# Designing a minibinder against D,D-heptose 1,7-bisphosphate phosphatase

This site on D,D-heptose 1,7-bisphosphate phosphatase from Poribacteria bacterium poses a problem of mixed chemistry. Acidic and basic side chains lie among aromatic and aliphatic ones, so a binder must accommodate both kinds of charge while covering nonpolar surface. All structures and outcomes here are computed, not measured.

Target sequence: MKAVFLDRDGVINRKLDHDYVKCWDEFEFLPQSLAAICMLTEAEYQLIIVTNQACINKGIISHSQLAEIHRRMIEKIERTDGKICDIYYSPHRPDENSEYRKPKPGMLLQAVTEHNIDISQSYLIGDSLTDILAGRSIGCCSYLIWSGGDFEFPPNLAEDSQPNHVFENLYQATLSIVSES

Starting binder, 93 residues: QEQIERLRLRVRNLRNGAEAEAEVELREEGGKYRLVYVPKEGEPQLPSVVTKSKRDLEKARKQFAKLYIQYLSEKDGDFDENDKAEVEFERLQ

Folding the sequences together gives this model.
Amino acid sequence: MKAVFLDRDGVINRKLDHDYVKCWDEFEFLPQSLAAICMLTEAEYQLIIVTNQACINKGIISHSQLAEIHRRMIEKIERTDGKICDIYYSPHRPDENSEYRKPKPGMLLQAVTEHNIDISQSYLIGDSLTDILAGRSIGCCSYLIWSGGDFEFPPNLAEDSQPNHVFENLYQATLSIVSES
Amino acid sequence: QEQIERLRLRVRNLRNGAEAEAEVELREEGGKYRLVYVPKEGEPQLPSVVTKSKRDLEKARKQFAKLYIQYLSEKDGDFDENDKAEVEFERLQ
Repeated sequence: MKAVFLDRDGVINRKLDHDYVKCWDEFEFLPQSLAAICMLTEAEYQLIIVTNQACINKGIISHSQLAEIHRRMIEKIERTDGKICDIYYSPHRPDENSEYRKPKPGMLLQAVTEHNIDISQSYLIGDSLTDILAGRSIGCCSYLIWSGGDFEFPPNLAEDSQPNHVFENLYQATLSIVSES
Repeated sequence: QEQIERLRLRVRNLRNGAEAEAEVELREEGGKYRLVYVPKEGEPQLPSVVTKSKRDLEKARKQFAKLYIQYLSEKDGDFDENDKAEVEFERLQ
């Protein structure tokens, strides 16, 4: 199965700087993210969300509160003819050193196994270097969302620590993916 | 001619009080501005943030601080970009 692994915050919805999305009222789709998800769905990619949600183990929200946010998110995505195949999240704080939390690849590896994903035909899209490290560690083509400026990598940075490409938003990354396929 | 301004970036995590600081260079050449991490001994170099607009320098500083905090969180579990933080750039010299 060909897939696109999607980060949630900063890719699908607006990231709350130095905070978490804690309820549906704080969840805001980024411009054109619904259209991008529809386009990827129509291109027959398995869309799999892979998100760090340390707010849970920090005691800020519960698993059931996160599930309600995701239920409402999926409802809106489906109304625009998008389909999310699955959602993986890590409740872990950085200091827990969990293999499940990005940049470690535990969520990605689980998704690959459970959905029989062909990594060579698949992409990861995230807004942080943490996402890129996770995707590149399993050999997945990894795209970084970086709005509002240019990004330069030092010449001595290892190739497997760099994004394969940088785009301003999910929609632009999607245009690249669907035009190549 | 490249002009270099030395800065100190300070980060304080407000959830747990953890603090870190970095030396950063603001390099200007040909109307192009670049924020460049100055690694401490044994540290890797980080990506640079670039802009062609002086008026976007505050946005660029915020983007660089985000990169630095992400780097910190990978090596020090006391840092998390989702925590409330105080972020300050200070001129050196």

The starting binder pairs strand 4 with the target's D150 and E152, lays helix 1 across target W146 and S128, and reaches target H18, D19, Y20 and K58 with a loop. Each trial changes the incumbent, the best design so far.

## Trial 1: K66R

In the K66R variant, the binder's predicted hold on the target is stronger. In helix 1, K66 sits near the like charge of target K15. Arginine remains near it but adds a salt bridge to target D127 and a hydrogen bond to that residue's backbone. Its broad guanidinium group probably reaches partners that lysine cannot. This variant becomes the incumbent.

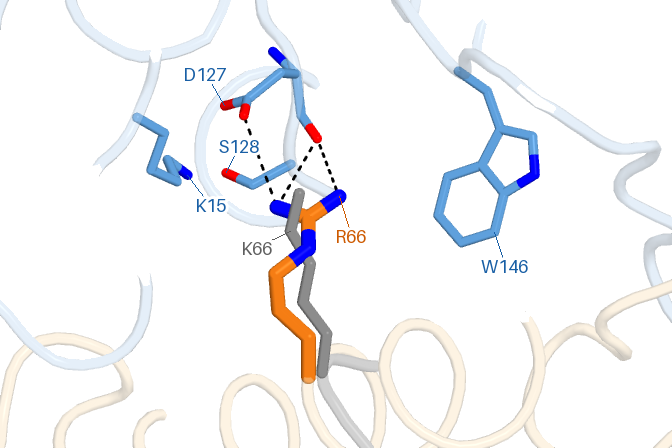
K66R with target K15, D127, S128 and W146, showing the old side chain in gray, the new in orange and target residues in blue. Here and below, any dashes link polar atoms that lie close in one sampled model; the description keeps to bonds found in a majority of the models.

## Trial 2: S73D

In terms of predicted binding, S73D is a step backward. The helix 1 serine only grazes target P94, whereas aspartate forms a salt bridge with target R101. That contact does not explain the loss. Possibly the cost of desolvating a carboxylate outweighs the pairing. S73 stays.

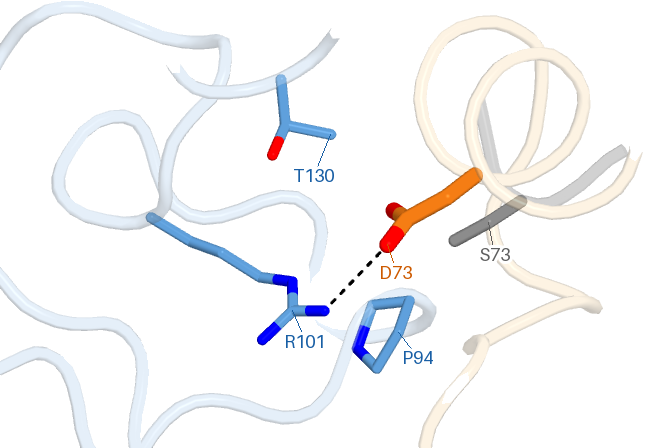
S73D with target P94, R101 and T130.

## Trial 3: S48T

The computed binding outlook for S48T is likely neutral. Both serine and threonine join strand 4 to target E152 through a backbone hydrogen bond, which needs no particular side chain. Binder R34 gains some packing against E152, but the incumbent stands.

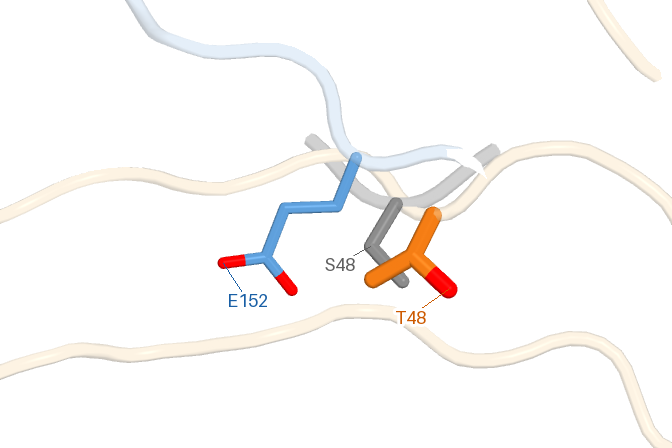
S48T with target E152.

## Trial 4: A22G, Q63N, G77P

With A22G, Q63N and G77P together, the modelled hold is weaker. Position 22, in strand 2, makes no lasting target contact either way. In helix 1, N63 still lies against target W146, but its backbone partner shifts from target S147 to G148. Proline brings loop position 77 snugly against target P94 and D95, which glycine only brushes. Binder R66 also meets W146. No single cause can be assigned, and the set is dropped.

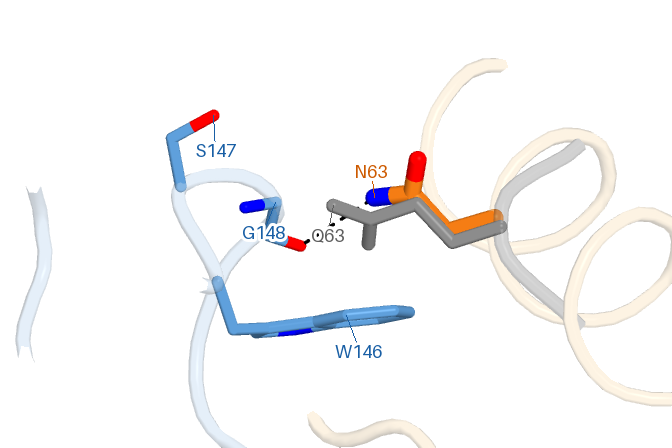
Q63N with target W146, S147 and G148.

## Trial 5: G77P

For predicted binding, G77P alone is a setback. Proline again rests against target P94 and D95, and binder E74 gains contact with target L133, while binder K32 loses its salt bridge to target E152. Proline restricts the backbone and lacks an amide hydrogen, so the loop may need glycine's freedom. This change could also account for the previous loss. G77 stays.

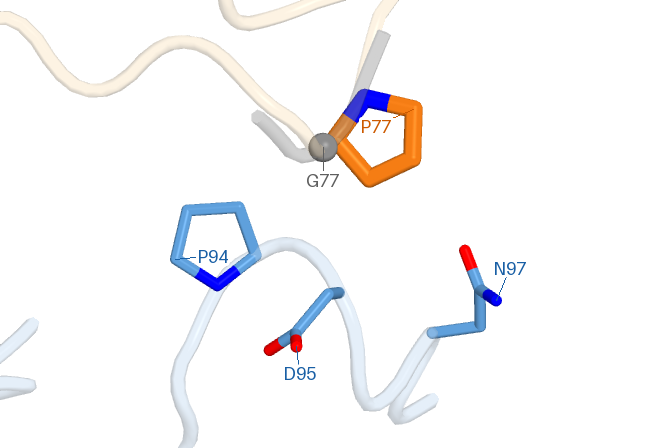
G77P with target P94, D95 and N97.

## Trial 6: S48T, Q63N, E74I

The predicted outlook for S48T, Q63N and E74I together is likely positive. In helix 1, E74 only skims target T130 and L133, whereas isoleucine nestles among target P103, L129, T130 and L133. T48 keeps its backbone bond, and N63 stays against target W146 without glutamine's bond to target S147. Nearby packing shifts: binder R66 gains W146, binder V49 loses it, and binder P47 leaves target L129.

Replacing a carboxylate with hydrocarbon beside this largely nonpolar patch is a plausible source of the gain, though E74I is never tested alone. All three changes enter the incumbent.

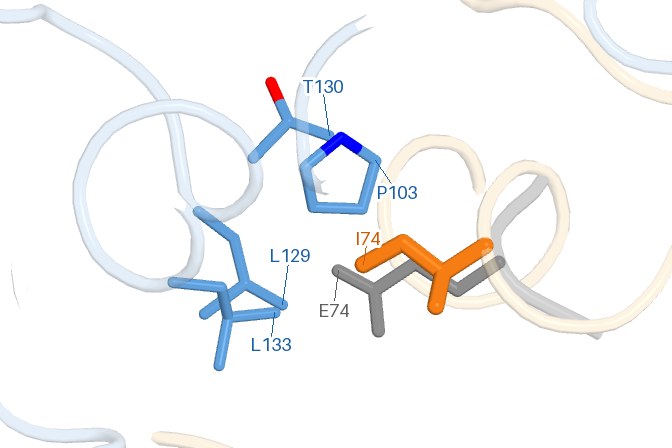
E74I with target P103, L129, T130 and L133.

## Trial 7: E29S

In the E29S variant, the computed hold is essentially unchanged. Neither residue at this strand 2 position engages the target consistently. The salt bridge from binder K32 to target E152 disappears, suggesting that it is dispensable. E29 stays.

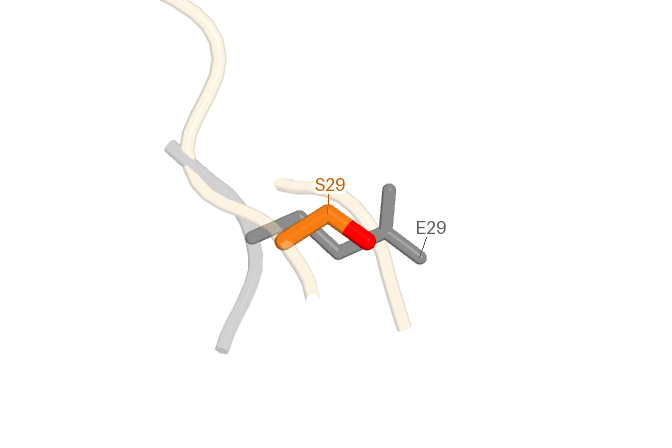
E29S, with no target residue close enough to draw.

## Trial 8: A85V

In predicted binding, A85V is neither a gain nor a loss. Valine in strand 5 reaches target H18, which alanine scarcely meets. The added surface may be too small to matter, and A85 remains.

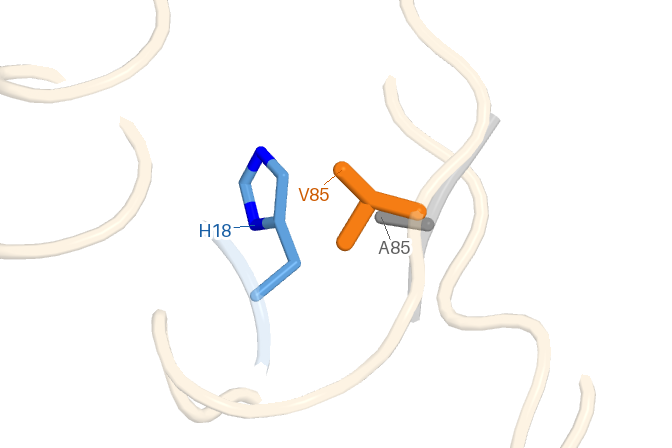
A85V with target H18.

## Trial 9: V49I

The modelled outlook for V49I is likely neutral. Isoleucine preserves this strand 4 position's contact with target F151 and extends to target W146. Meanwhile, binder K32 loses target E152 and binder K59 loses target G148. Either branched hydrophobe seems adequate, and V49 stays.

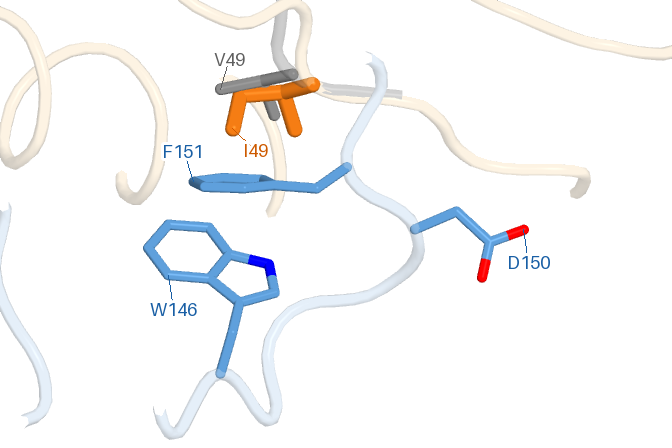
V49I with target W146, D150 and F151.

## Trial 10: T51A

With T51A, the predicted hold stays about the same. This strand 4 position has no persistent target contact before or after. Binder K52 gains a salt bridge to target D150 while binder R66 slips off target W146, perhaps an even trade. T51 is retained.

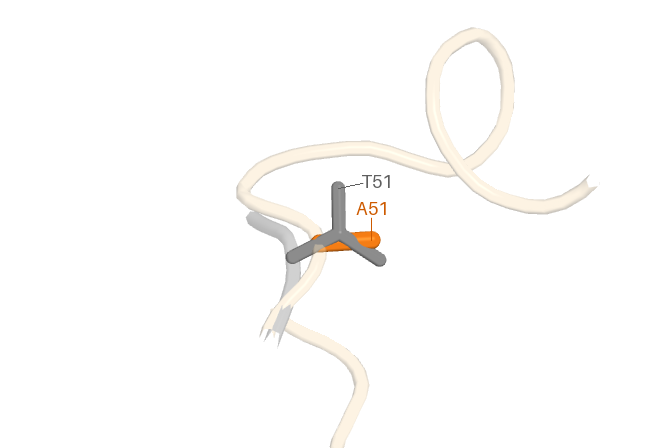
T51A, with no target residue near enough to show.

## Trial 11: V49G, V50T, E81A

In computed binding, V49G, V50T and E81A together fall behind the incumbent. Glycine all but gives up valine's contact with target F151. T50 keeps the backbone pairing with target D150, trading packing there for another hydrogen bond. In the loop, A81 keeps its backbone bond to target H18 but cannot form glutamate's salt bridge with target K15. Binder R34, K59 and R66 also lose packing. A looser strand, the missing charge pair or both could be responsible. None of these changes is kept.

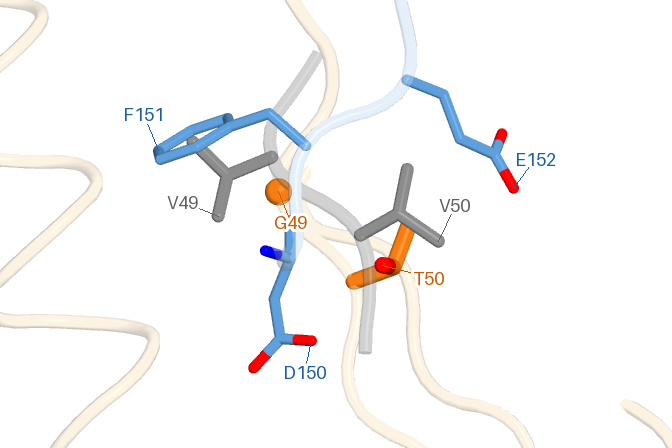
V50T and V49G with target D150, F151 and E152.

## Trial 12: R15F, R61K, A85V

The predicted outlook for R15F, R61K and A85V is likely neutral. Binder loop residue R15 lies against the similarly charged target K58, while phenylalanine makes no lasting contact. Position 61 in helix 1 stays off the target, V85 again meets target H18, and binder K62 gains a salt bridge to target D17. Relieved repulsion may be offset by lost packing. The incumbent stands.

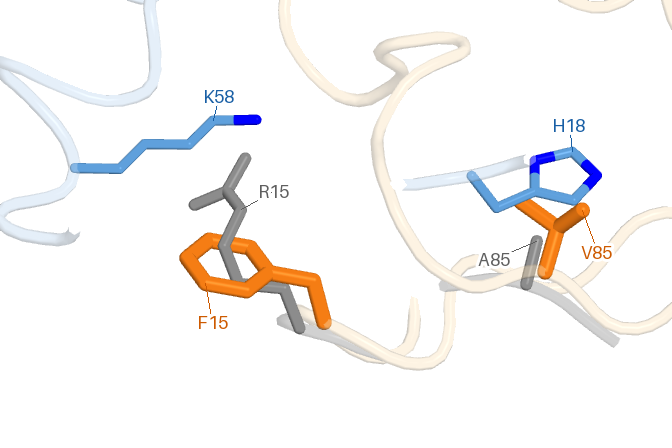
R15F and A85V with target H18 and K58.

## Trial 13: V50Y

In the V50Y variant, the expected hold is about the same. Tyrosine keeps valine's backbone bond to target D150 and its contacts with D150 and E152, and adds target F151. Binder R34 loses packing against E152. Backbone pairing may matter more here than side-chain size. V50 stays.

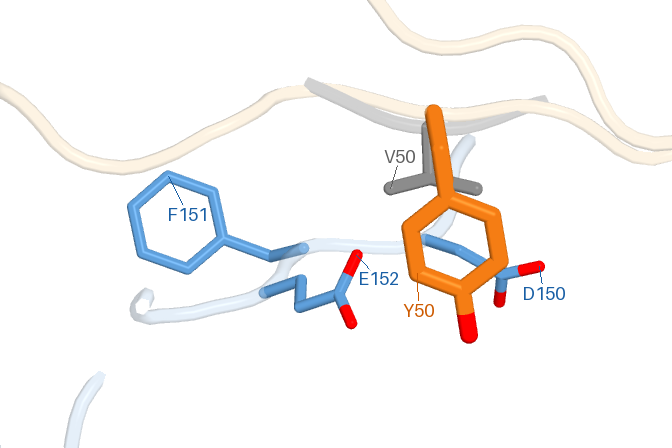
V50Y with target D150, F151 and E152.

## Trial 14: R15D

For predicted binding, R15D is level with the incumbent. Reversing the charge removes the repulsion from target K58, but aspartate finds no stable partner. Binder R66 regains its hydrogen bond to the backbone of target D127. As with phenylalanine, the result suggests that binder position 15 contributes little. R15 remains.

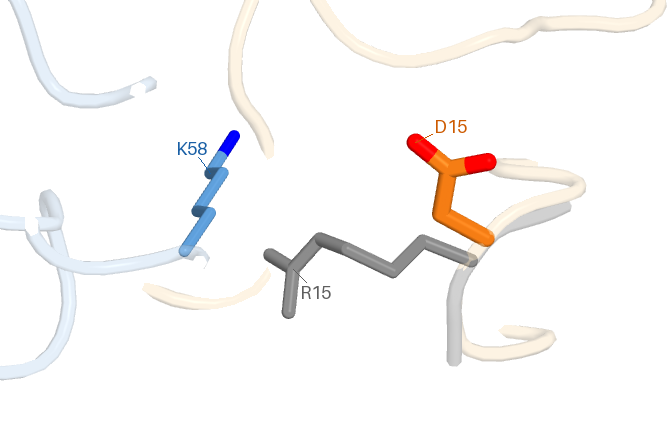
R15D with target K58.

## Trial 15: I74Y

The computed outlook for I74Y is likely neutral. Tyrosine covers target P103, L129 and L133 but loses isoleucine's contact with target T130. The patch appears to accept either aromatic or aliphatic bulk. I74 stays.

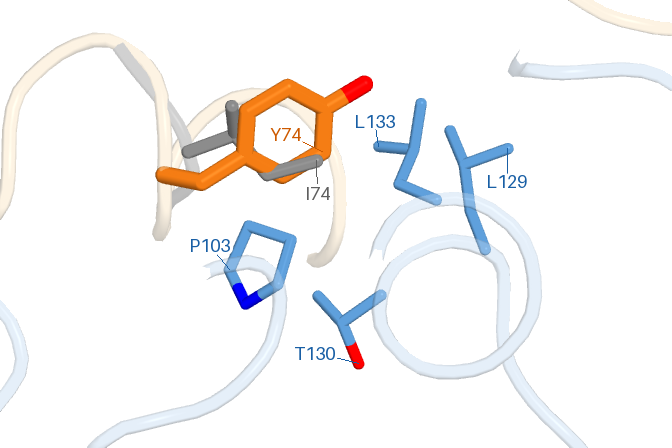
I74Y with target P103, L129, T130 and L133.

## Trial 16: Q45L

With Q45L, the modelled hold is essentially unchanged. Glutamine and leucine both rest against target P154 and N156 from this loop position, so the amide seems unnecessary and leucine no more useful. Q45 stays.

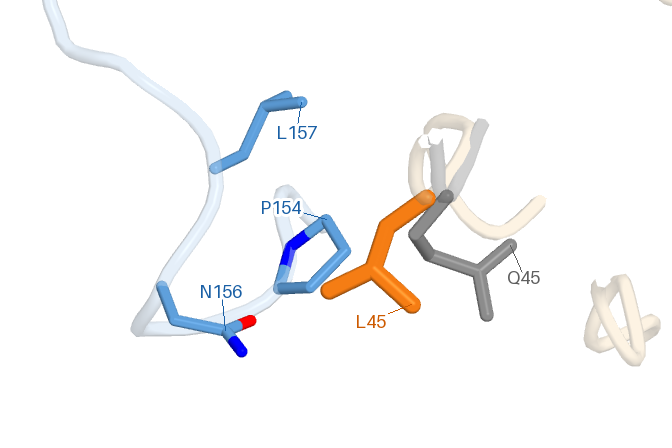
Q45L with target P154, N156 and L157.

## Trial 17: Q45M, D80Y, N82W

In predicted binding, Q45M, D80Y and N82W together are a large step backward. M45 preserves the contacts with target P154 and N156, but both new aromatics lose steady contact with the target. Gone are D80's salt bridges to target K58 and R101, its hydrogen bond to target Y20 and its contact with target P94. So are N82's hydrogen bonds to the target D19 backbone and its packing against Y20. Binder E81 shifts from target K15 and H18 toward K58 and P94.

The bulky rings probably dislodge a loop fitted to small polar groups, though their separate effects are unknown. The set is discarded.

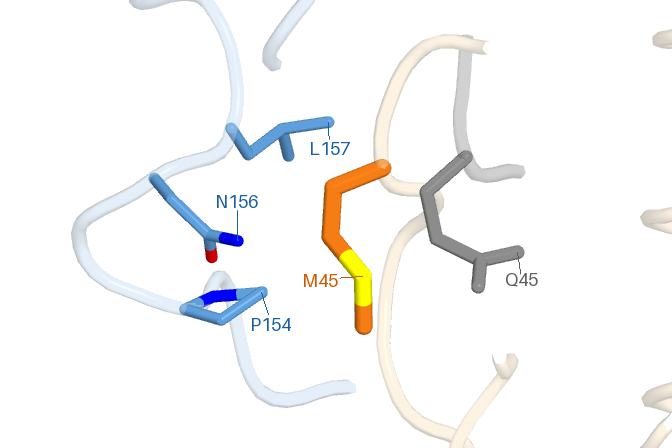
Q45M with target P154, N156 and L157.

## The final design

The best design comes from trial 6 and carries S48T, Q63N, K66R and E74I. Its predicted binding is far better than the start's, and its interface is modelled with confidence.

Final sequence: QEQIERLRLRVRNLRNGAEAEAEVELREEGGKYRLVYVPKEGEPQLPTVVTKSKRDLEKARKNFARLYIQYLSIKDGDFDENDKAEVEFERLQ

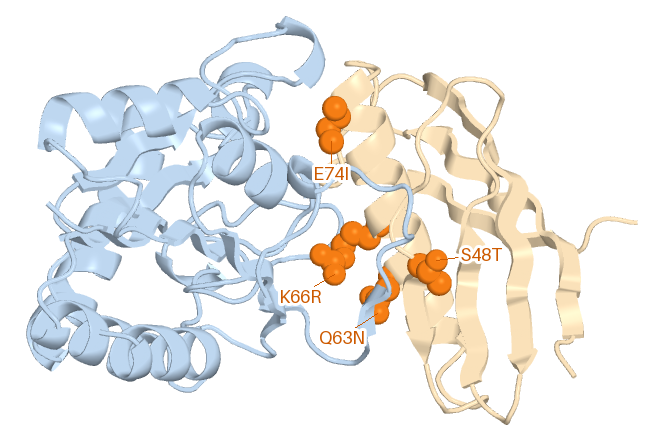
The final complex, with the target pale blue, the binder pale orange and side chains that differ from the start as orange spheres.

## What this target wants

The predictions favor an interface shared among a strand, a helix and a loop. On strand 4, binder positions 48 and 50 pair with the backbone of target E152 and D150 and tolerate some variation, while valine or isoleucine at 49 covers target F151. On helix 1, the models favor arginine at 66 for target D127 and, less directly, a large hydrophobe at 74 for target P103, L129 and L133. In the loop, they favor keeping G77 and the polar D80, E81, N82 and D83, which address target K15, H18, D19, Y20, K58 and R101.

The predictions argue against aspartate at binder position 73 and proline at 77. They also disfavor aromatics at 80 and 82 together, and the combination of V49G, V50T and E81A. The changes tried at binder positions 15, 29, 51 and 85, and leucine at 45, make little computed difference, so an extra contact does not by itself promise a better design.